# Mutating a nanobody against a PA2817 family protein

The target is a bacterial protein of the PA2817 family, or possibly one domain of it. Its binding site is mostly helical and mixes acidic and amide side chains with a few hydrophobic ones.

Target sequence: MNQKNDHIELLQALKSRLKAANESDVITEDMIQQLDDLIDQLTQHTSTAYDDTRDWVANILQFTPQLTPAIDRQLLWLLGGDCLHYLTDEEIAQFQTIDDASY

Starting nanobody: AVQLQASGGGFVQPGGSLRLSCAASGFSVRFAILGWFRQAPGKEREFVSSINGVLSTTNYADSVKGRFTISRDNSKNTVYLQMNSLRAEDTATYYCAKLSNTFGGYTWDYWGQGTQVTVSS

The two are predicted to dock like this:
């Protein structure tokens, strides 16, 4: 429950950063709509919501790397899977320590 | 679980056309990268075409540019390969695949069963 609300909050913050950014040649209206749809899927607990969000974020990181600074490191940790490849070993250890302490 | 089912293959004369379909389940093609590959008997599997669901960009092998078109229908969760001006060298089993990022690299990790395309007079 806490992690689900964290995903939504981090995606809403990402949306705000993308809308404020002056990168119109990279950031499209379709990207913003896709992000809105993912937030809706997470809110409504659709069965593919996490996997689709993970696919979307990984796609952005791979093919629009100029947008990487807009994506919170905590979001990459919470999504896991393919997104973990973008965290350093030190960051992974730090997030794991925080999660273990939150038992 | 990710599942991919390729269909639409068949027998066609040179210069003819076919449309292949790749029905996906367990994820949305809208947010994924899907590709078509082919393998002729005795040959290595080769890349044919791909579509990036997020960026709506497409890529093609040089051997098929101008003849093949990849597209998608998000409402059916399906990717298509329209193959025009078919040639004997297009004869192969065609596979669809989903790209994923694993261990800091991108690999085609999920594969459907193939569909046979035979181009012969």
């Amino acid at each position: 429950m806490n992690q689900k609300n964290d995903h939504i909050e981090l995606l809403q913050a990402l949306k705000s950063r993308l809308k404020a950014a002056n990168e119109s040649d990279v950031i499209t209206e379709d990207m913003i709509q896709q992000l809105d749809d993912l937030i809706d899927q997470l809110t409504q607990h659709t069965s593919t919501a996490y996997d689709d969000t993970r696919d979307w974020v990984a796609n952005i990181l791979q093919f629009t790397p100029q947008l990487t600074p807009a994506i919170d490191r905590q979001l990459l940790w919470l999504l896991g899977g393919d997104c973990l490849h973008y965290l350093t070993d030190e960051e992974i250890a730090q997030f794991q320590t925080i999660d273990d302490a939150s038992y | 679980a990710v599942q991919l089912q390729a269909s639409g293959g068949g027998f066609v004369q040179p210069g003819g056309s076919l449309r292949l379909s790749c029905a996906a389940s367990g994820f949305s093609v809208r947010f994924a990268i899907l590709g078509w590959f082919r393998q002729a008997p005795g040959k290595e599997r080769e890349f044919v075409s791909s579509i990036n669901g997020v960026l709506s960009t497409t890529n093609y092998a040089d051997s098929v540019k101008g003849r093949f078109t990849i597209s998608r229908d998000n409402s059916k969760n399906t990717v298509y390969l329209q193959m025009n001006s078919l040639r004997a060298e297009d004869t192969a089993t065609y596979y669809c695949a989903k790209l994923s990022n694993t261990f800091g690299g991108y690999t085609w990790d999920y594969w459907g069963q193939g569909t046979q395309v035979t181009v012969s007079s």

Numbering is sequential along each chain and follows no antibody scheme. At the start, the nanobody's first binding loop, CDR1, lies around target Asp52 and Trp56, CDR2 meets Asn59 and Phe63, and CDR3 stretches from Asp55 to Tyr86.

Every structure and every effect on binding here is computed, not measured. Each mutant is made from, and compared with, the best design so far, called the parent.

## p.Thr102Val

With p.Thr102Val, the nanobody is predicted to bind as before. This CDR3 threonine only grazes target Asp82 and His85. Valine rests more fully against His85, but binder Asn101 stops leaning on Asp82. The parent keeps threonine.

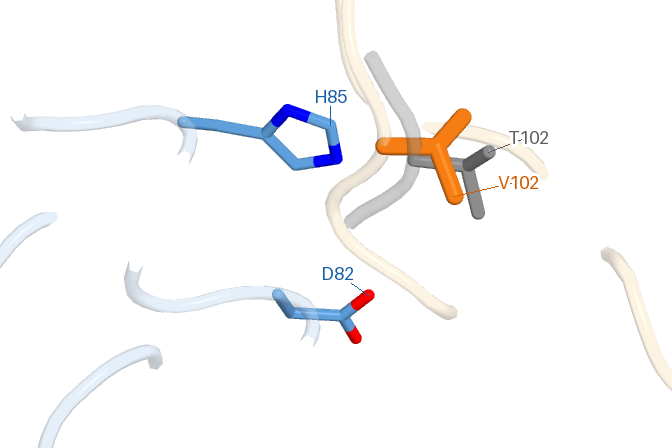
Binder p.Thr102Val near target Asp82 and His85, with the old side chain gray, the new one orange and target residues blue. Throughout, dashed lines are the polar contacts of just the one model drawn; only those that persist from model to model count as bonds in the text.

## p.Val54Ser

If p.Val54Ser is applied, predicted binding goes down. In CDR2, valine lies against target Trp56 and Asn59 while its backbone hydrogen bonds to Gln34. The serine mutant cannot be placed reliably, but a small polar group is probably poor cover for the tryptophan.

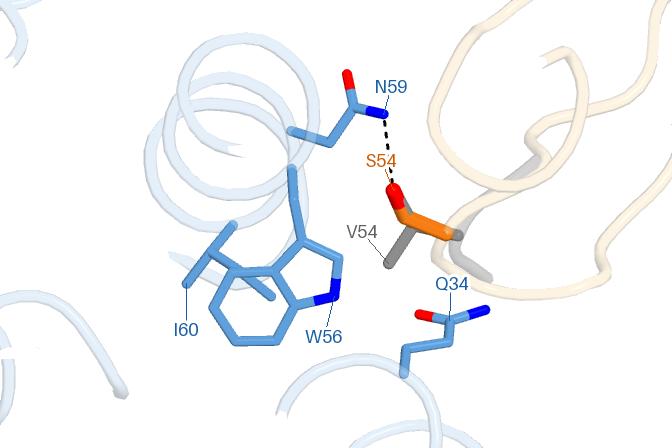
Binder p.Val54Ser with target Gln34, Trp56, Asn59 and Ile60.

## p.Asn52Gln

Against the parent, p.Asn52Gln is predicted to be far weaker. This CDR2 asparagine hydrogen bonds to target Asn59, and the mutant's binding geometry is uncertain. Glutamine carries the same amide one carbon farther out, which suggests that reach matters here.

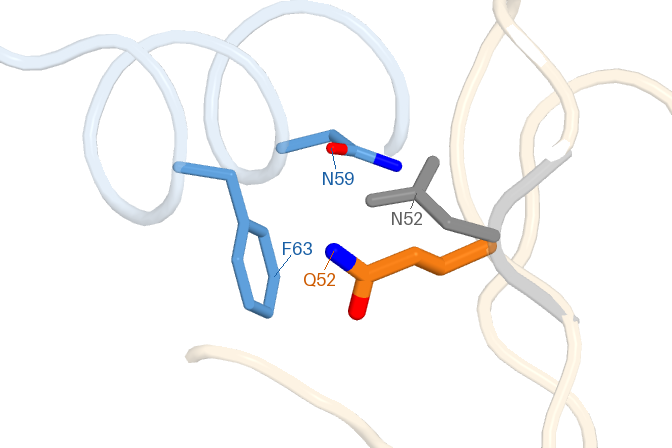
Binder p.Asn52Gln, laid onto the parent's pose, with target Asn59 and Phe63.

## p.Tyr106Arg

The p.Tyr106Arg mutation makes little difference to modelled binding. In CDR3, tyrosine touches target Gln62 and hydrogen bonds to the Ala58 backbone. Arginine gives up that bond but lies along Gln62 and Phe63, which may compensate. Binder Phe103 also loses its backbone bond to target His85. Tyrosine stays.

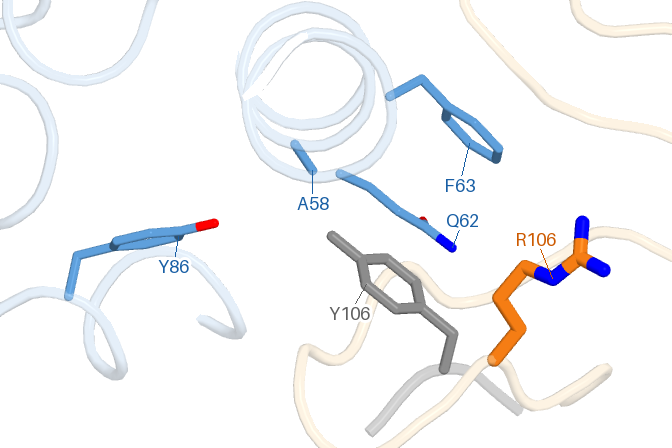
Binder p.Tyr106Arg with target Ala58, Gln62, Phe63 and Tyr86.

## p.Phe31Thr

The computed verdict on p.Phe31Thr is a severely impaired binder. This CDR1 ring nestles among target Gln34, Leu38, Asp52 and Trp56. No trustworthy complex emerges with threonine, which may be too polar for that partly hydrophobic patch.

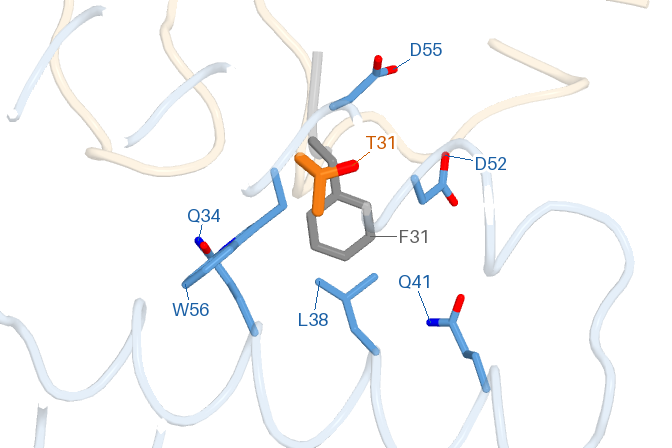
Binder p.Phe31Thr with target Gln34, Leu38, Asp52 and Trp56.

## p.Ser100Lys

Carrying p.Ser100Lys, the nanobody is expected to bind more readily, and this mutant becomes the parent. The contacts do not explain why: both CDR3 side chains merely brush target Asp82, and binder Asn101 stops resting against it. A positive charge may simply suit this acidic target.

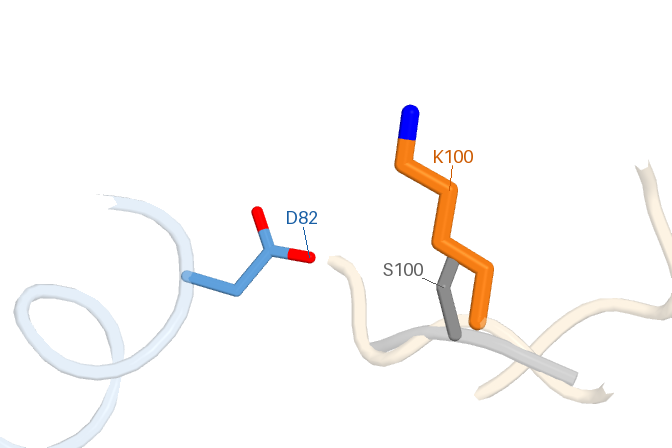
Binder p.Ser100Lys beside target Asp82.

## p.Leu55Tyr

If p.Leu55Tyr is introduced, predicted binding stays flat. The CDR2 leucine meets target Phe63 and Thr64. Tyrosine spreads across Met31, Asn59 and Phe63 and hydrogen bonds to Thr64, while binder Asn101 settles back against target Asp82. The broader footprint brings no clear benefit, so leucine stays.

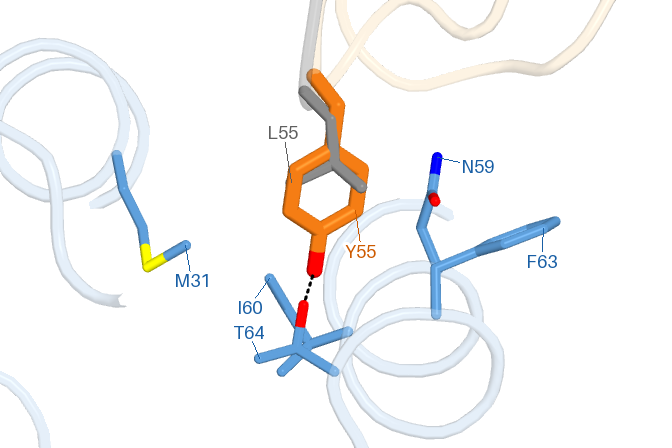
Binder p.Leu55Tyr with target Met31, Asn59, Phe63 and Thr64.

## p.Phe103Gly

Compared with the parent, p.Phe103Gly is about equivalent in predicted binding. This CDR3 phenylalanine uses its backbone to hydrogen bond to target His85, whereas glycine hardly reaches that residue. The ring seems to add little, though the parent retains it.

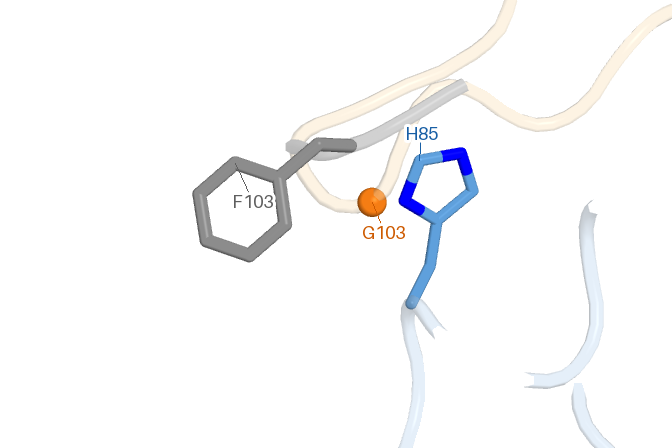
Binder p.Phe103Gly beside target His85.

## p.Leu55Gly

The modelled consequence of p.Leu55Gly is a large loss of binding. Glycine removes the side chain that meets target Phe63 and Thr64, and the complex becomes ill defined. Since leucine and tyrosine both serve, the position probably needs bulk, or a backbone less flexible than glycine's.

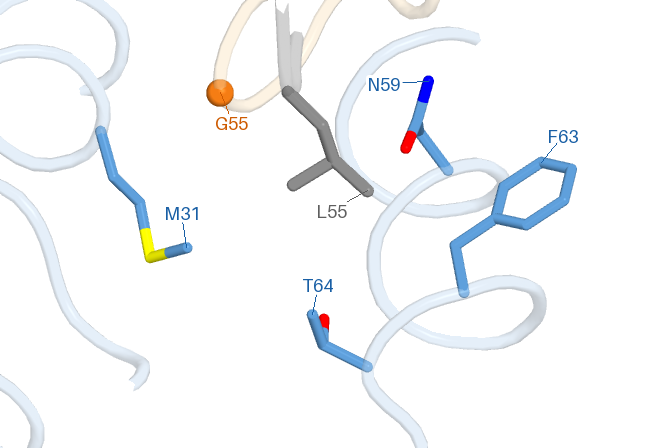
Binder p.Leu55Gly with target Met31, Asn59, Phe63 and Thr64.

## p.Asn52Phe

For p.Asn52Phe, the prediction is a much poorer binder, with no dependable placement on the target. Phenylalanine cannot reproduce the hydrogen bond to target Asn59. Together with the glutamine result, this points to a need for a short polar side chain.

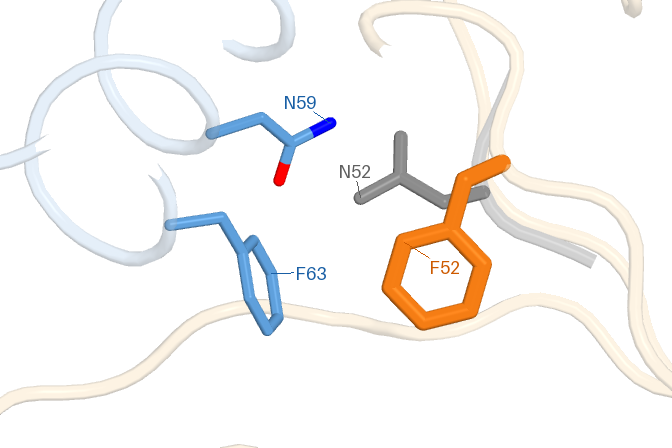
Binder p.Asn52Phe with target Asn59 and Phe63.

## p.Asn101Ile

With p.Asn101Ile, the nanobody is predicted to bind better, and the mutation is carried forward. In CDR3, asparagine hydrogen bonds to the target's Asp82 backbone and to Tyr86, which it also rests against. Isoleucine instead tucks against Ala58, Asn59, Gln62 and Phe63, so buried nonpolar surface is a plausible source of the gain.

Other contacts shift too. Binder Arg30 gains a salt bridge to target Asp30, and binder Gly53 a backbone hydrogen bond to target Gln34. Target Phe63 picks up binder Tyr106 and loses binder Leu55.

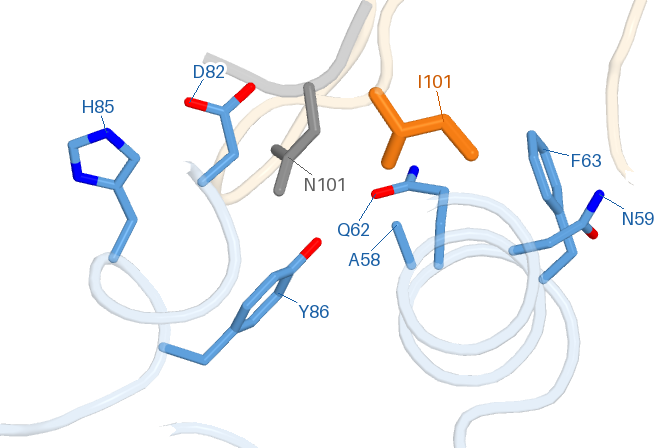
Binder p.Asn101Ile with target Ala58, Asn59, Gln62, Phe63, Asp82 and Tyr86.

## p.Gly105Gln

If p.Gly105Gln is applied, computed binding holds level. The CDR3 glycine skims target Gln62, and glutamine finds no lasting partner, although binder Leu55 returns to target Phe63. The parent is unchanged.

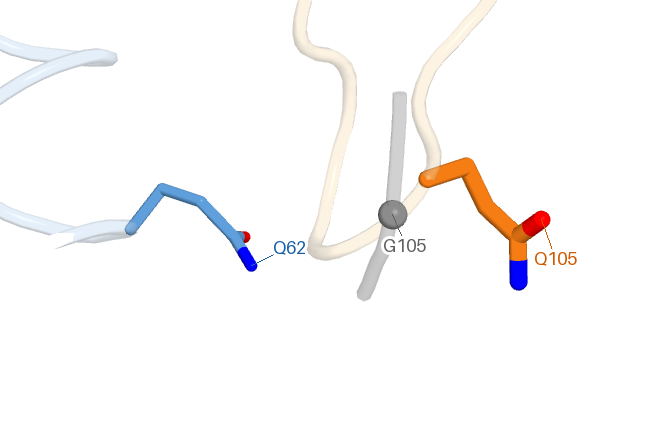
Binder p.Gly105Gln near target Gln62.

## p.Phe103Pro

Set against the parent, p.Phe103Pro is predicted to be stronger, and it becomes the new parent. Both residues sit against target His85 and Tyr86, so the contacts offer no explanation. Proline restricts the backbone and may steady CDR3 in a useful shape, which neither phenylalanine nor glycine would enforce.

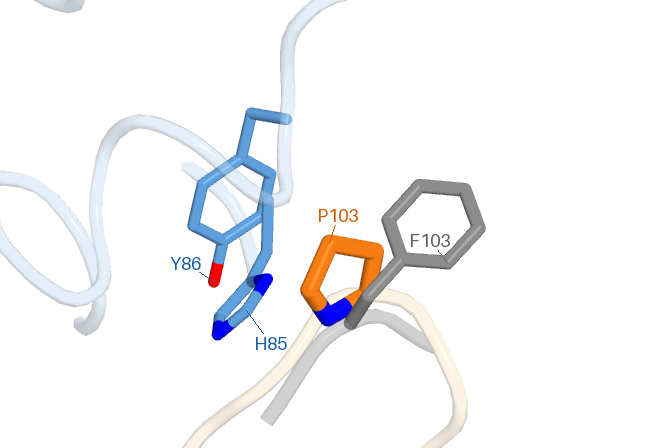
Binder p.Phe103Pro with target His85 and Tyr86.

## p.Ser28Ile

The expected effect of p.Ser28Ile on binding is a loss. This CDR1 serine hydrogen bonds to target Asp52 through both backbone and hydroxyl. Isoleucine keeps the backbone bond but puts hydrocarbon against the acid, probably a poor trade. Binder Lys100 gains a salt bridge to target Asp82, while binder Leu99 and Tyr106 let go of target Phe63 and Gln62, respectively.

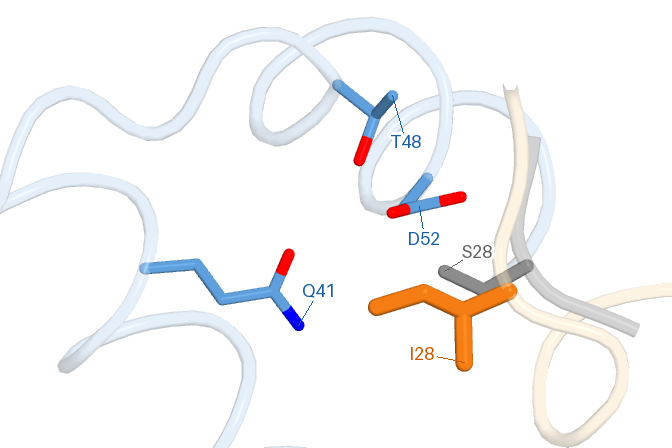
Binder p.Ser28Ile with target Gln41, Thr48 and Asp52.

## p.Ser56Ile

The computed verdict on p.Ser56Ile is an equivalent binder. Serine in CDR2 just reaches target Asp30, and isoleucine makes fuller contact, though a nonpolar group presumably offers an acid little. Binder Arg30 shifts its packing from target Gln34 to Asp37. Serine stays.

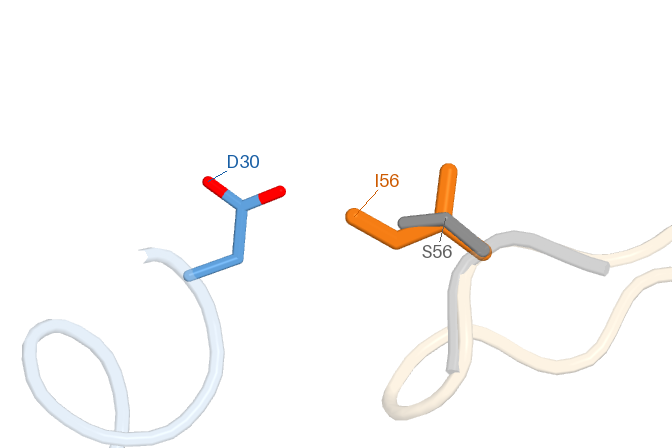
Binder p.Ser56Ile beside target Asp30.

## p.Phe27Tyr

Carrying p.Phe27Tyr, the nanobody is predicted to bind less readily. Phenylalanine makes glancing contact with target Thr48, Asp52 and Asp55. Tyrosine holds none of these consistently, and binder Arg30 comes away from target Gln34. The added hydroxyl may disturb how CDR1 sits.

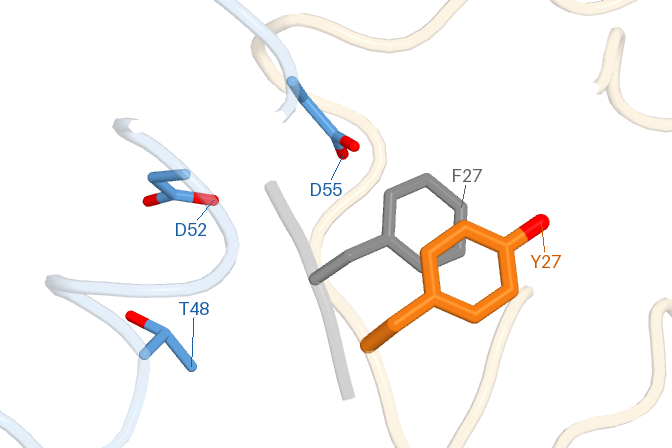
Binder p.Phe27Tyr with target Thr48, Asp52 and Asp55.

## p.Ala32Tyr

If p.Ala32Tyr is introduced, modelled binding falls. This CDR1 alanine scarcely meets target Asp55, whereas tyrosine presses against and hydrogen bonds to both Asp52 and Asp55. However, binder Ser28 loses its bonds to target Asp52, and binder Phe31 leaves target Trp56. The large ring seems to displace better interactions than it supplies.

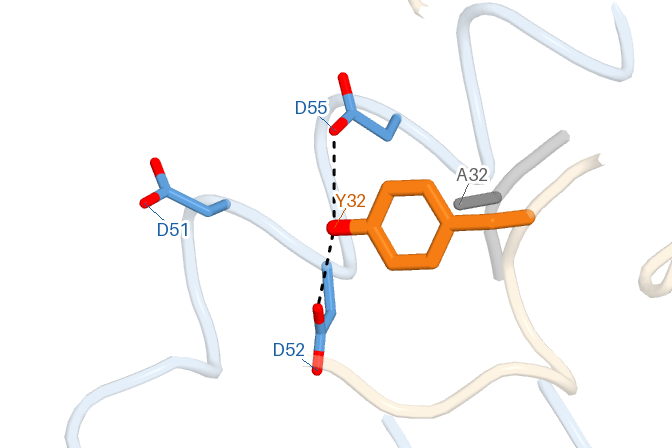
Binder p.Ala32Tyr with target Asp51, Asp52 and Asp55.

## p.Phe31Val

Next to the parent, p.Phe31Val is predicted to bind about equally, so phenylalanine stays. Valine keeps the contacts with target Asp52 and Trp56 but not Gln34 or Leu38. Binder Lys100 gains a salt bridge to target Asp82, and binder Leu99 parts from target Phe63.

Valine is about the size of threonine, so nonpolar character may matter more than bulk here. The two mutants have different parents, however, which limits the comparison.

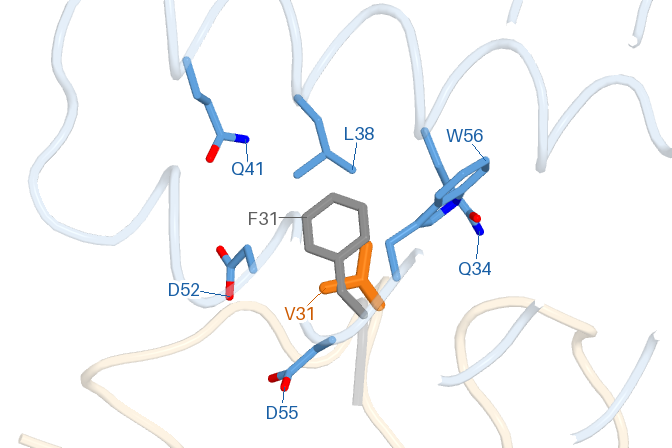
Binder p.Phe31Val with target Gln34, Leu38, Asp52 and Trp56.

## p.Ser100Lys/p.Asn101Ile/p.Phe103Pro

The best design in the series combines these CDR3 mutations. It is predicted to bind far better than the starting nanobody, and its interface is modelled with confidence.

Final sequence: AVQLQASGGGFVQPGGSLRLSCAASGFSVRFAILGWFRQAPGKEREFVSSINGVLSTTNYADSVKGRFTISRDNSKNTVYLQMNSLRAEDTATYYCAKLKITPGGYTWDYWGQGTQVTVSS

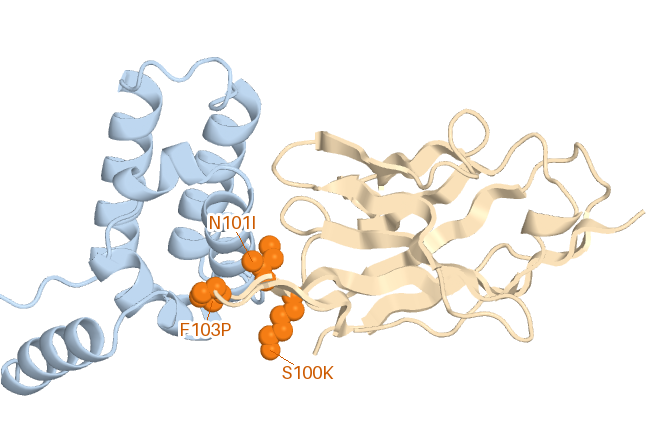
The final complex, with the target pale blue, the binder pale orange and the p.Ser100Lys/p.Asn101Ile/p.Phe103Pro side chains as orange spheres.

## What this target wants from a binder

The predictions favor nonpolar cover for the helical stretch from target Trp56 to Phe63. On the binder, that means phenylalanine or valine at 31, valine at 54 and isoleucine at 101, with a substantial side chain such as leucine or tyrosine alongside at 55. Binder Ile33 and Leu99 also meet target Phe63, though neither is varied here.

Among polar contacts, they favor short hydrogen bonding side chains: binder Asn52 for target Asn59, and binder Ser28 for target Asp52. Positive charge appears to suit the site as well. Binder Arg30 pairs with target Asp30 and Asp37, binder Lys98 with target Asp55, and lysine is preferred to serine at binder position 100. Proline is favored at 103, opposite target His85 and Tyr86, while binder positions 56, 102, 105 and 106 each tolerate the one replacement tried.

The predictions argue most strongly against a larger residue at binder position 52, glycine at 55 and threonine at 31. They also disfavor serine at 54, isoleucine at 28 and tyrosine at 27 or 32. Added contacts alone are a poor guide to predicted binding, especially when they push existing ones aside.